# Two binder helices against Immunity protein 35

An arginine stands on a loop between two strands, with a histidine and a glycine just before it. It marks one edge of a site on Immunity protein 35 of a polymorphic toxin system from Actinocorallia, met here by the second and third helices of a 90-residue minibinder.

Target sequence: MTTTIDNDLLARQELMDELHHLLQERGMNVRLRRHPSGIPKLKVRSGTWTETVQCAGAEGVYAFVTAHGRLLGSGDELRTVADIVQFMATRRQR

Starting binder: EEEEEEEGWRAKRIIRYLRFLLRRLKNKKISKEDAKEILDKLDFFAIFVPRFDAYVINSDDGNSFSRELLRNFVRLQITVFAKLRKILSQ

Backbone model:
């Protein structure tokens, strides 16, 4: 029987893949770290600024957070999350 | 018994506070300055999202109660964050 945890991990991986794609389309320096047994992490770099983004949650309710505890937004708001990440990165370049 | 239940209890206390905060946000006009202060406090609570998530993932397949608590915790943070973000964007 497939575990409920496996379903959550798959859903969060798909959300991270989508966010990764959106940030790449915006020309951002991003790298997705995929861990078959762990939590996927998205590394964002802009000049000397770096940030790690994670997707967390359960049972269809997911959010993107930074490793420093900043809530970026809901898994249902990928474009908004990407806008926020891009804004953060752009500010750090200047 | 085991102190691993501490993370669940902490999440419940934060959920209670988030519900209280959400009610106050619905009932009051909040300035942009006040919204920024509240958002900073939410960052403090958001630190527990990845920690509680890791706890649920690393437990023995996570029981339905812990997963439901995590779901509620994340949903409340999203809801409060969205209201504050709306205020700050206006």
């Amino acid at each position: 029987m497939t575990t409920t945890i496996d379903n959550d991990l798959l859903a969060r991986q798909e959300l991270m893949d989508e966010l990764h794609h959106l940030l790449q389309e915006r020309g951002m320096n991003v790298r997705l770290r995929r861990h078959p047994s762990g939590i996927p992490k998205l590394k964002v770099r802009s000049g000397t600024w770096t940030e790690t983004v994670q997707c967390a949650g359960a049972e269809g309710v997911y959010a993107f957070v930074t490793a420093h505890g900043r809530l970026l937004g809901s898994g249902d708001e990928l474009r908004t999350v990407a806008d926020i990440v891009q804004f953060m990165a752009t500010r750090r370049q200047r | 018994e085991e102190e691993e239940e501490e993370e669940g209890w902490r999440a419940k206390r934060i959920i209670r506070y988030l519900r209280f905060l959400l009610r106050r946000l619905k009932n009051k006009k909040i300035s942009k300055e006040d919204a920024k202060e509240i958002l900073d406090k939410l960052d403090f609570f958001a630190i527990f999202v990845p920690r509680f998530d890791a706890y649920v993932i690393n437990s023995d397949d996570g029981n339905s109660f812990s997963r439901e608590l995590l779901r509620n915790f994340v949903r409340l943070q999203i809801t409060v964050f969205a209201k504050l973000r709306k205020i700050l964007s206006q």

All structures and binding outcomes here come from computation, and none is measured. Each round mutates the binder and compares it with the reference, the best design so far.

## Near the target's N-terminus

Q: Ile57, on the binder's second helix, rests against target Ile39. With valine in place of Ile57, would binding get stronger?

A: No, predicted binding stays about the same, so the starting design remains the reference. Valine keeps Ile39 and adds target Leu9, suggesting that either branched hydrophobe fits.

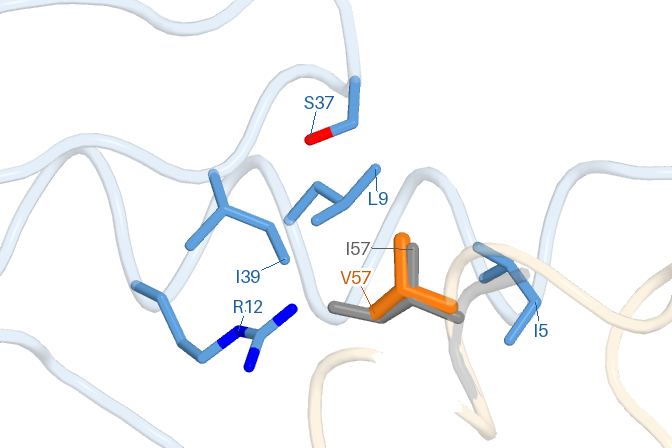
Valine in place of Ile57 near target Leu9 and Ile39, with the old side chain gray, the new one orange and the target blue. Only one of the repeated predictions is pictured each time, with dashes for its possible hydrogen bonds; a bond that most other predictions lack is treated as absent in the text.

Q: Binder Val56 grazes target Ile5, and binder Gln77 grazes target Leu71. True or false: methionine in place of Val56, with tyrosine in place of Gln77, would favor binding?

A: False; the pair is predicted to disfavor it. No reliable pose emerges, so contacts cannot explain the loss.

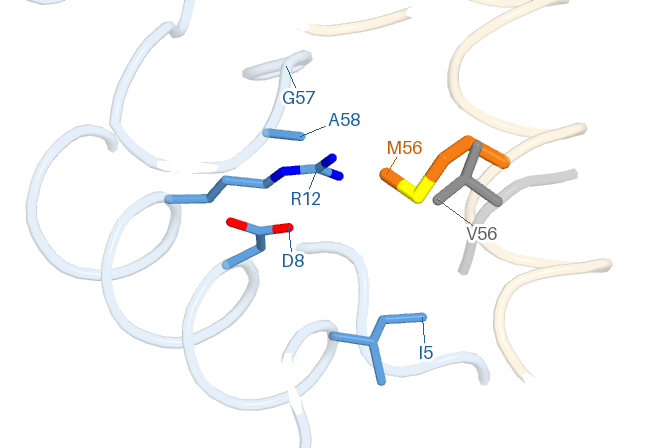
Methionine in place of Val56, near target Ile5, Asp8 and Arg12.

## The loop around target Gly69

Q: Binder Ile47 lies on target Gly69, Val56 brushes target Ile5, and Arg75 meets target Val61. What do methionine in place of Ile47, threonine in place of Val56 and phenylalanine in place of Arg75 do to affinity?

A: Nothing meaningful; predicted affinity holds steady. All three keep their partners, which may explain the tolerance, although binder Asp43 loses its salt bridge to target Arg70 and binder Leu70 leaves target Ala58.

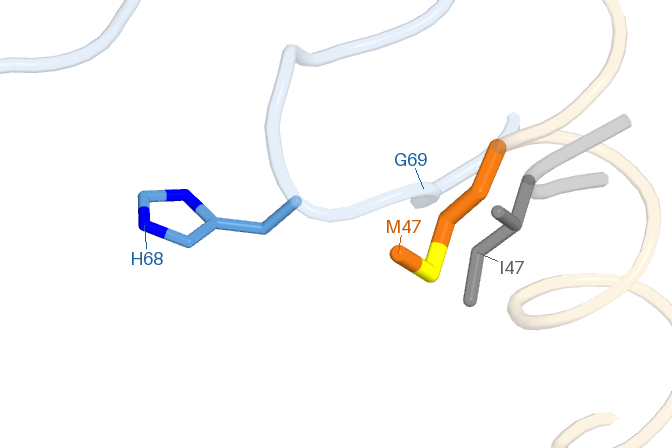
Methionine in place of Ile47, beside target His68 and Gly69.

Q: Would the binder bind better or worse with only valine in place of Ile47, the residue over target Gly69?

A: Neither, the prediction is similar. Valine still covers Gly69. The Asp43 salt bridge disappears again, so it seems dispensable.

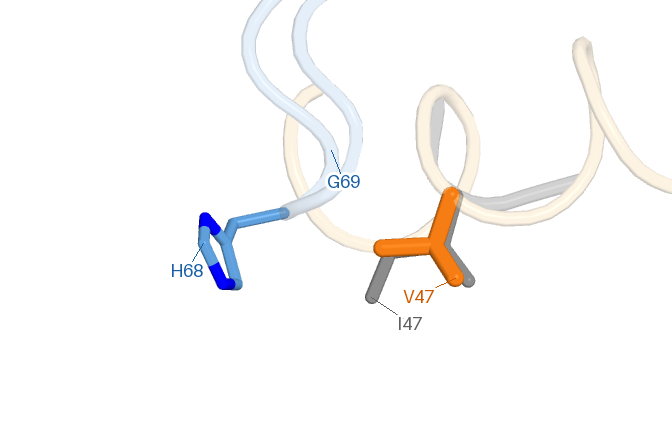
Valine in place of Ile47, beside target His68 and Gly69.

## The strands and their margins

Q: Binder Ile57 touches target Ile39, and Arg85 pairs with target Glu77. Is aspartate in place of Ile57, with leucine in place of Arg85, a gain, a loss or neutral?

A: A predicted loss. Aspartate keeps Ile39 and forms a salt bridge with target Arg12, while leucine finds no lasting partner. Placing a charge against a hydrophobe could be costly, as could losing the Glu77 pairing.

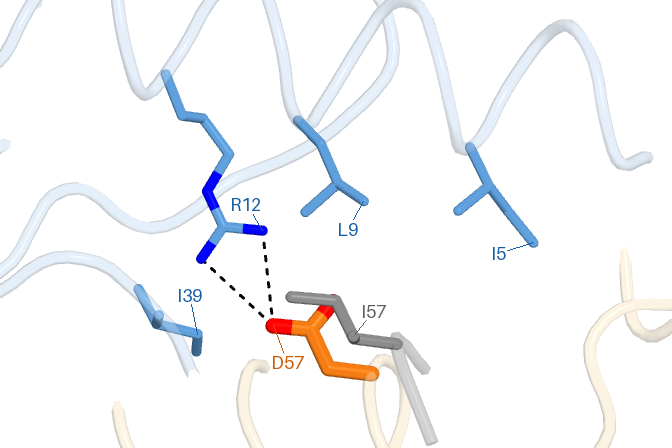
Aspartate in place of Ile57, near target Arg12 and Ile39.

Q: Ile78, on the binder's third helix, sits on target Ala63 and Ser74. What's the verdict on arginine in place of Ile78?

A: Unfavorable: weaker predicted binding, with no dependable pose. A long, charged side chain probably suits this snug, largely nonpolar spot poorly.

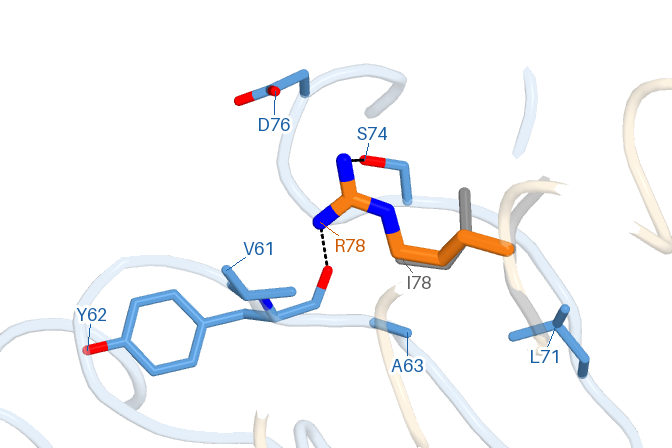
Arginine in place of Ile78, near target Ala63, Leu71 and Ser74.

Q: Binder Asp43 pairs with target Arg70, and binder Leu70 covers target Gly57 and Ala58. With glycine in place of Asp43 and phenylalanine in place of Leu70, would binding strengthen?

A: No, modelled binding is about the same. Glycine only skims target Gly69, and phenylalanine keeps just Gly57. Binder Asp53 loses its hydrogen bond to Gly57, and binder Val74 leaves target Tyr62. The contacts don't explain why this costs so little.

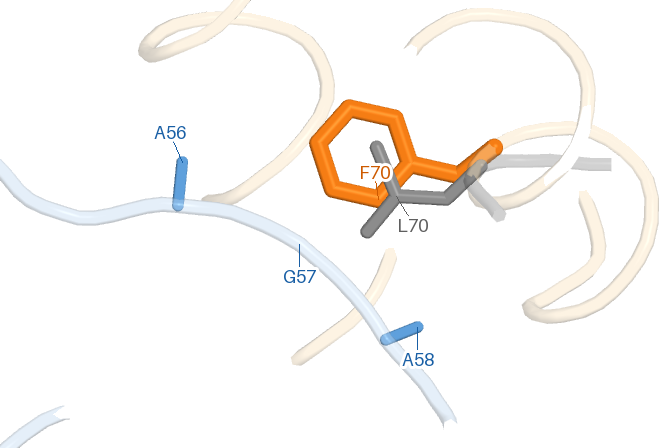
Phenylalanine in place of Leu70, by target Ala56, Gly57 and Ala58.

Q: Binder Pro50 rests on target Val65, while binder Arg67 touches target Thr4 and pairs with Asp8 and Glu59. True or false: leucine in place of Pro50, with lysine in place of Arg67, would favor binding?

A: True, by prediction, and this becomes the reference. Leucine spans target Gln54, Val65 and Ala67, though binder Val49 eases off Val65. Lysine forms salt bridges with target Asp6 and Asp8 and touches Ala58 and Glu59. Leucine may help by covering more surface and steadying the helix, but neither mutation is tested alone.

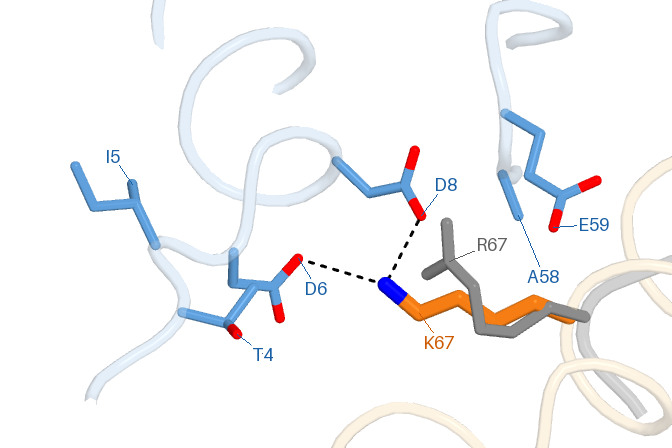
Lysine in place of Arg67, near target Asp6, Asp8, Ala58 and Glu59.

Q: Binder Ile47 now just grazes target Gly69, and Arg75 target Val61, while binder Leu70 covers target Gly57 and Ala58. What do leucine in place of Ile47, isoleucine in place of Leu70 and leucine in place of Arg75 do to affinity?

A: They lower predicted affinity. Leu47 lies against target His68 and Gly69, Ile70 keeps both partners, and Leu75 settles on Val61. These contacts offer no explanation.

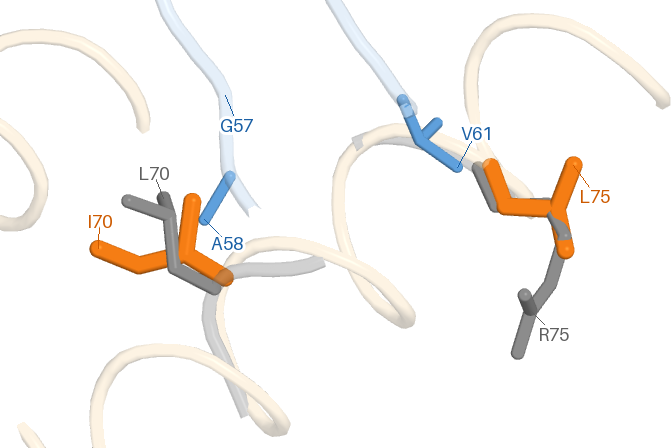
Isoleucine in place of Leu70 and leucine in place of Arg75, by target Gly57, Ala58 and Val61.

Q: Binder Val49 only brushes target Ala56 and Val65. Is binding better or worse with leucine in place of Val49?

A: Better, the prediction says, and the mutation is carried forward. Leucine rests firmly on Ala56, probably because its extra length closes a gap above that small residue. Binder Lys67 slips off target Glu59.

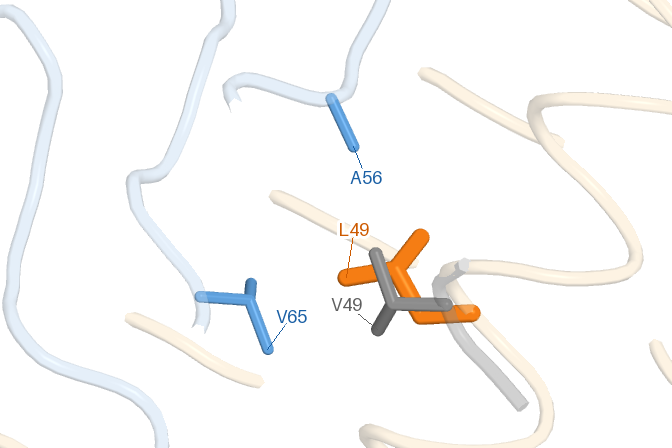
Leucine in place of Val49, by target Ala56 and Val65.

## Around target Leu71 and Ala63

Q: Binder Glu68 skims target Glu59, and Phe81 lies on target Leu71 and Leu72. Is arginine in place of Glu68, with glycine in place of Phe81, a gain, a loss or neutral?

A: A predicted gain, and both are kept. Arginine still only skims Glu59, and glycine has no lasting contact. Binder Ile78 gains Leu71 and binder Arg85 hydrogen-bonds to its backbone, while Leu50 leaves target Ala67. Removing the ring may let the helix settle, or the charge reversal may ease repulsion.

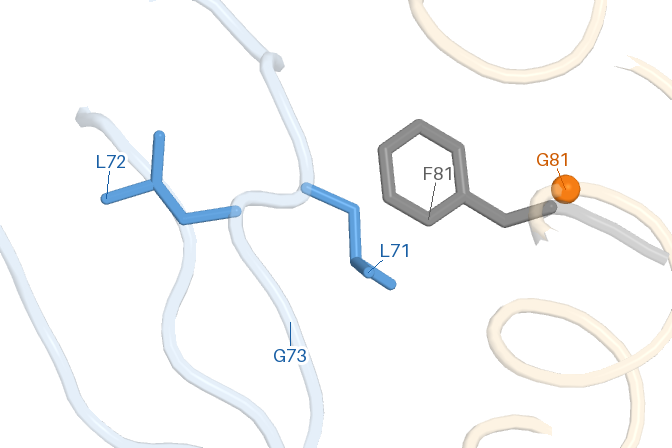
Glycine in place of Phe81, near target Leu71, Leu72 and Gly73.

Q: Binder Ala46 meets target Gly69, and Ile78 meets target Ala63, Leu71 and Ser74. What's the verdict on glutamine in place of Ala46, with leucine in place of Ile78?

A: Unfavorable: computed binding weakens. Glutamine adds target Leu71, leucine adds target Gly73, and binder Leu50 regains target Ala67. Despite the added contact, one of the new side chains may crowd the loop.

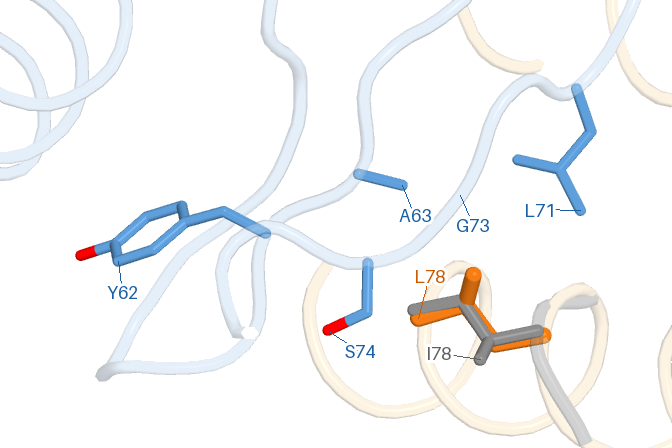
Leucine in place of Ile78, among target Ala63, Leu71, Gly73 and Ser74.

Q: Binder Ala46 and Ile78 sit as before, while Asp53 pairs with target Arg12, touches Ala56 and hydrogen-bonds to the Gly57 backbone. With glycine in place of Ala46, asparagine in place of Asp53 and leucine in place of Ile78, would binding strengthen?

A: Yes, it is predicted to, and all three join the reference. Glycine lightly touches target Val65, Gly69 and Leu71. Asparagine gives up only the salt bridge, and leucine again adds Gly73. Binder Asp43 gains packing against target Arg70, and Leu50 regains target Ala67. Since Leu78 appears in both rounds, the difference lies at 46 or 53, plausibly in a small residue letting the loop approach.

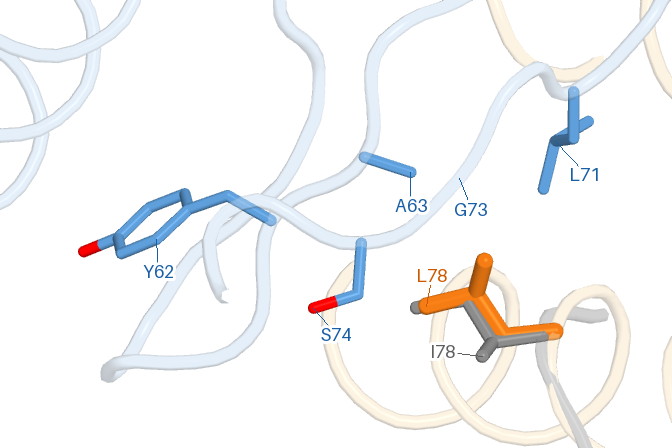
Leucine in place of Ile78, with target Tyr62, Ala63, Leu71 and Gly73.

Q: Binder Gly46 skims target Val65, Gly69 and Leu71, Ser64 brushes target Glu59, and Val74 sits on target Val61, Tyr62 and Ala63. True or false: tyrosine in place of Gly46, arginine in place of Ser64 and phenylalanine in place of Val74 would favor binding?

A: False; predicted binding is far weaker. Tyrosine just grazes target Arg70, arginine holds nothing steadily, and phenylalanine spreads over target Ala56, Gly57, Ala63, Val65 and Leu71. Binder Asp43 loses its salt bridge, and Gln77 leaves Leu71. The rings may wedge the surfaces apart.

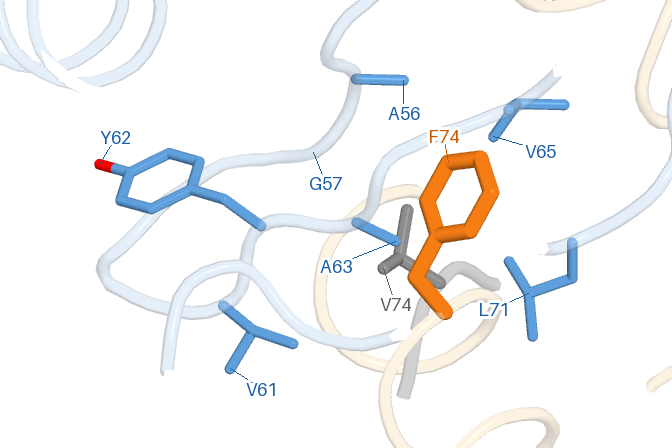
Phenylalanine in place of Val74, among target Ala56, Ala63, Val65 and Leu71.

## The charged rim

Q: Binder Asp43 touches target Gly69 and pairs with Arg70, and Lys67 lies against target Ala58 and Glu59. What do isoleucine in place of Asp43 and serine in place of Lys67 do to affinity?

A: Nothing meaningful in the prediction. Isoleucine keeps only Gly69 and serine only Glu59, suggesting that neither charge is essential.

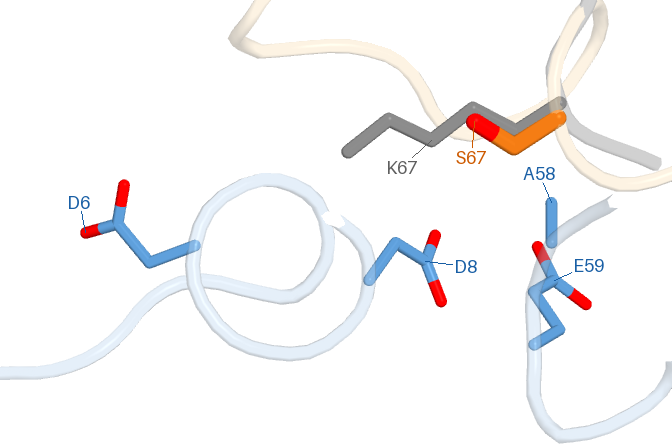
Serine in place of Lys67, near target Ala58 and Glu59.

Q: Binder Asn53 touches target Ala56 and hydrogen-bonds to Gly57, while Asn72 has no steady partner. Is binding better or worse with aspartate in place of Asn53 and glutamate in place of Asn72?

A: Neither, it is expected to be similar, and the reference stands. Aspartate keeps both contacts and restores the salt bridge to target Arg12, apparently to little effect, while glutamate stays unengaged. Binder Ile57 gains target Leu9, and Arg75 leaves target Val61.

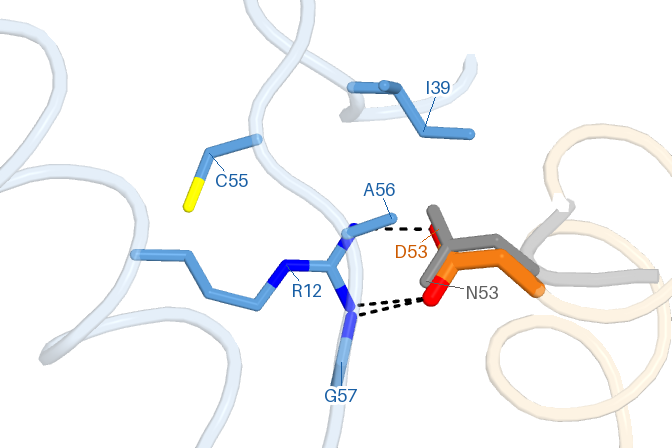
Aspartate in place of Asn53, near target Arg12, Ala56 and Gly57.

## What the target wants

The best design comes from round 13. It carries Gly46, Leu49, Leu50, Asn53, Lys67, Arg68, Leu78 and Gly81, and is predicted to bind far better than the start, with a confidently modelled interface.

Final binder: EEEEEEEGWRAKRIIRYLRFLLRRLKNKKISKEDAKEILDKLDFFGIFLLRFNAYVINSDDGNSFSKRLLRNFVRLQLTVGAKLRKILSQ

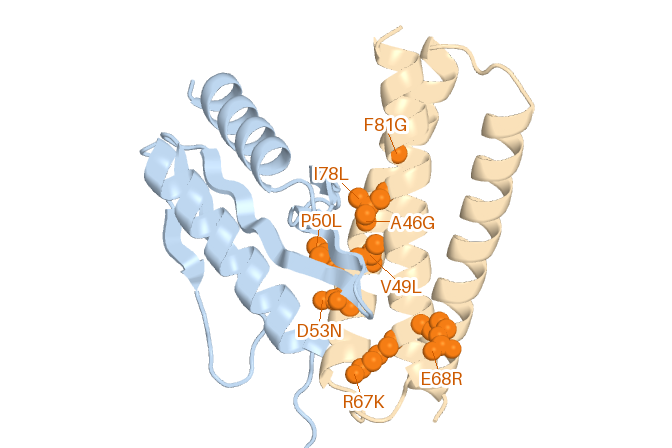
The final complex, with the target pale blue, the binder pale orange and side chains that differ from the start as orange spheres.

The predictions favor medium-sized hydrophobes over the target's strands: binder Leu49 near Ala56, Leu50 on Val65, Val74 across Val61 to Ala63, and leucine or isoleucine at 78 against Ala63 and Leu71. Only Leu49 shows a gain on its own. Binder Leu70 covers target Gly57 and Ala58, position 57 takes isoleucine or valine against target Ile39, and position 53 takes asparagine or aspartate to hydrogen-bond with the Gly57 backbone.

Small residues at binder positions 46 and 81 accompany predicted gains, while the salt bridges to target Arg12 and Arg70 seem optional. The predictions argue against arginine at 78 and, less certainly because other mutations came along, against aspartate at 57 and bulky side chains at 46 and 74.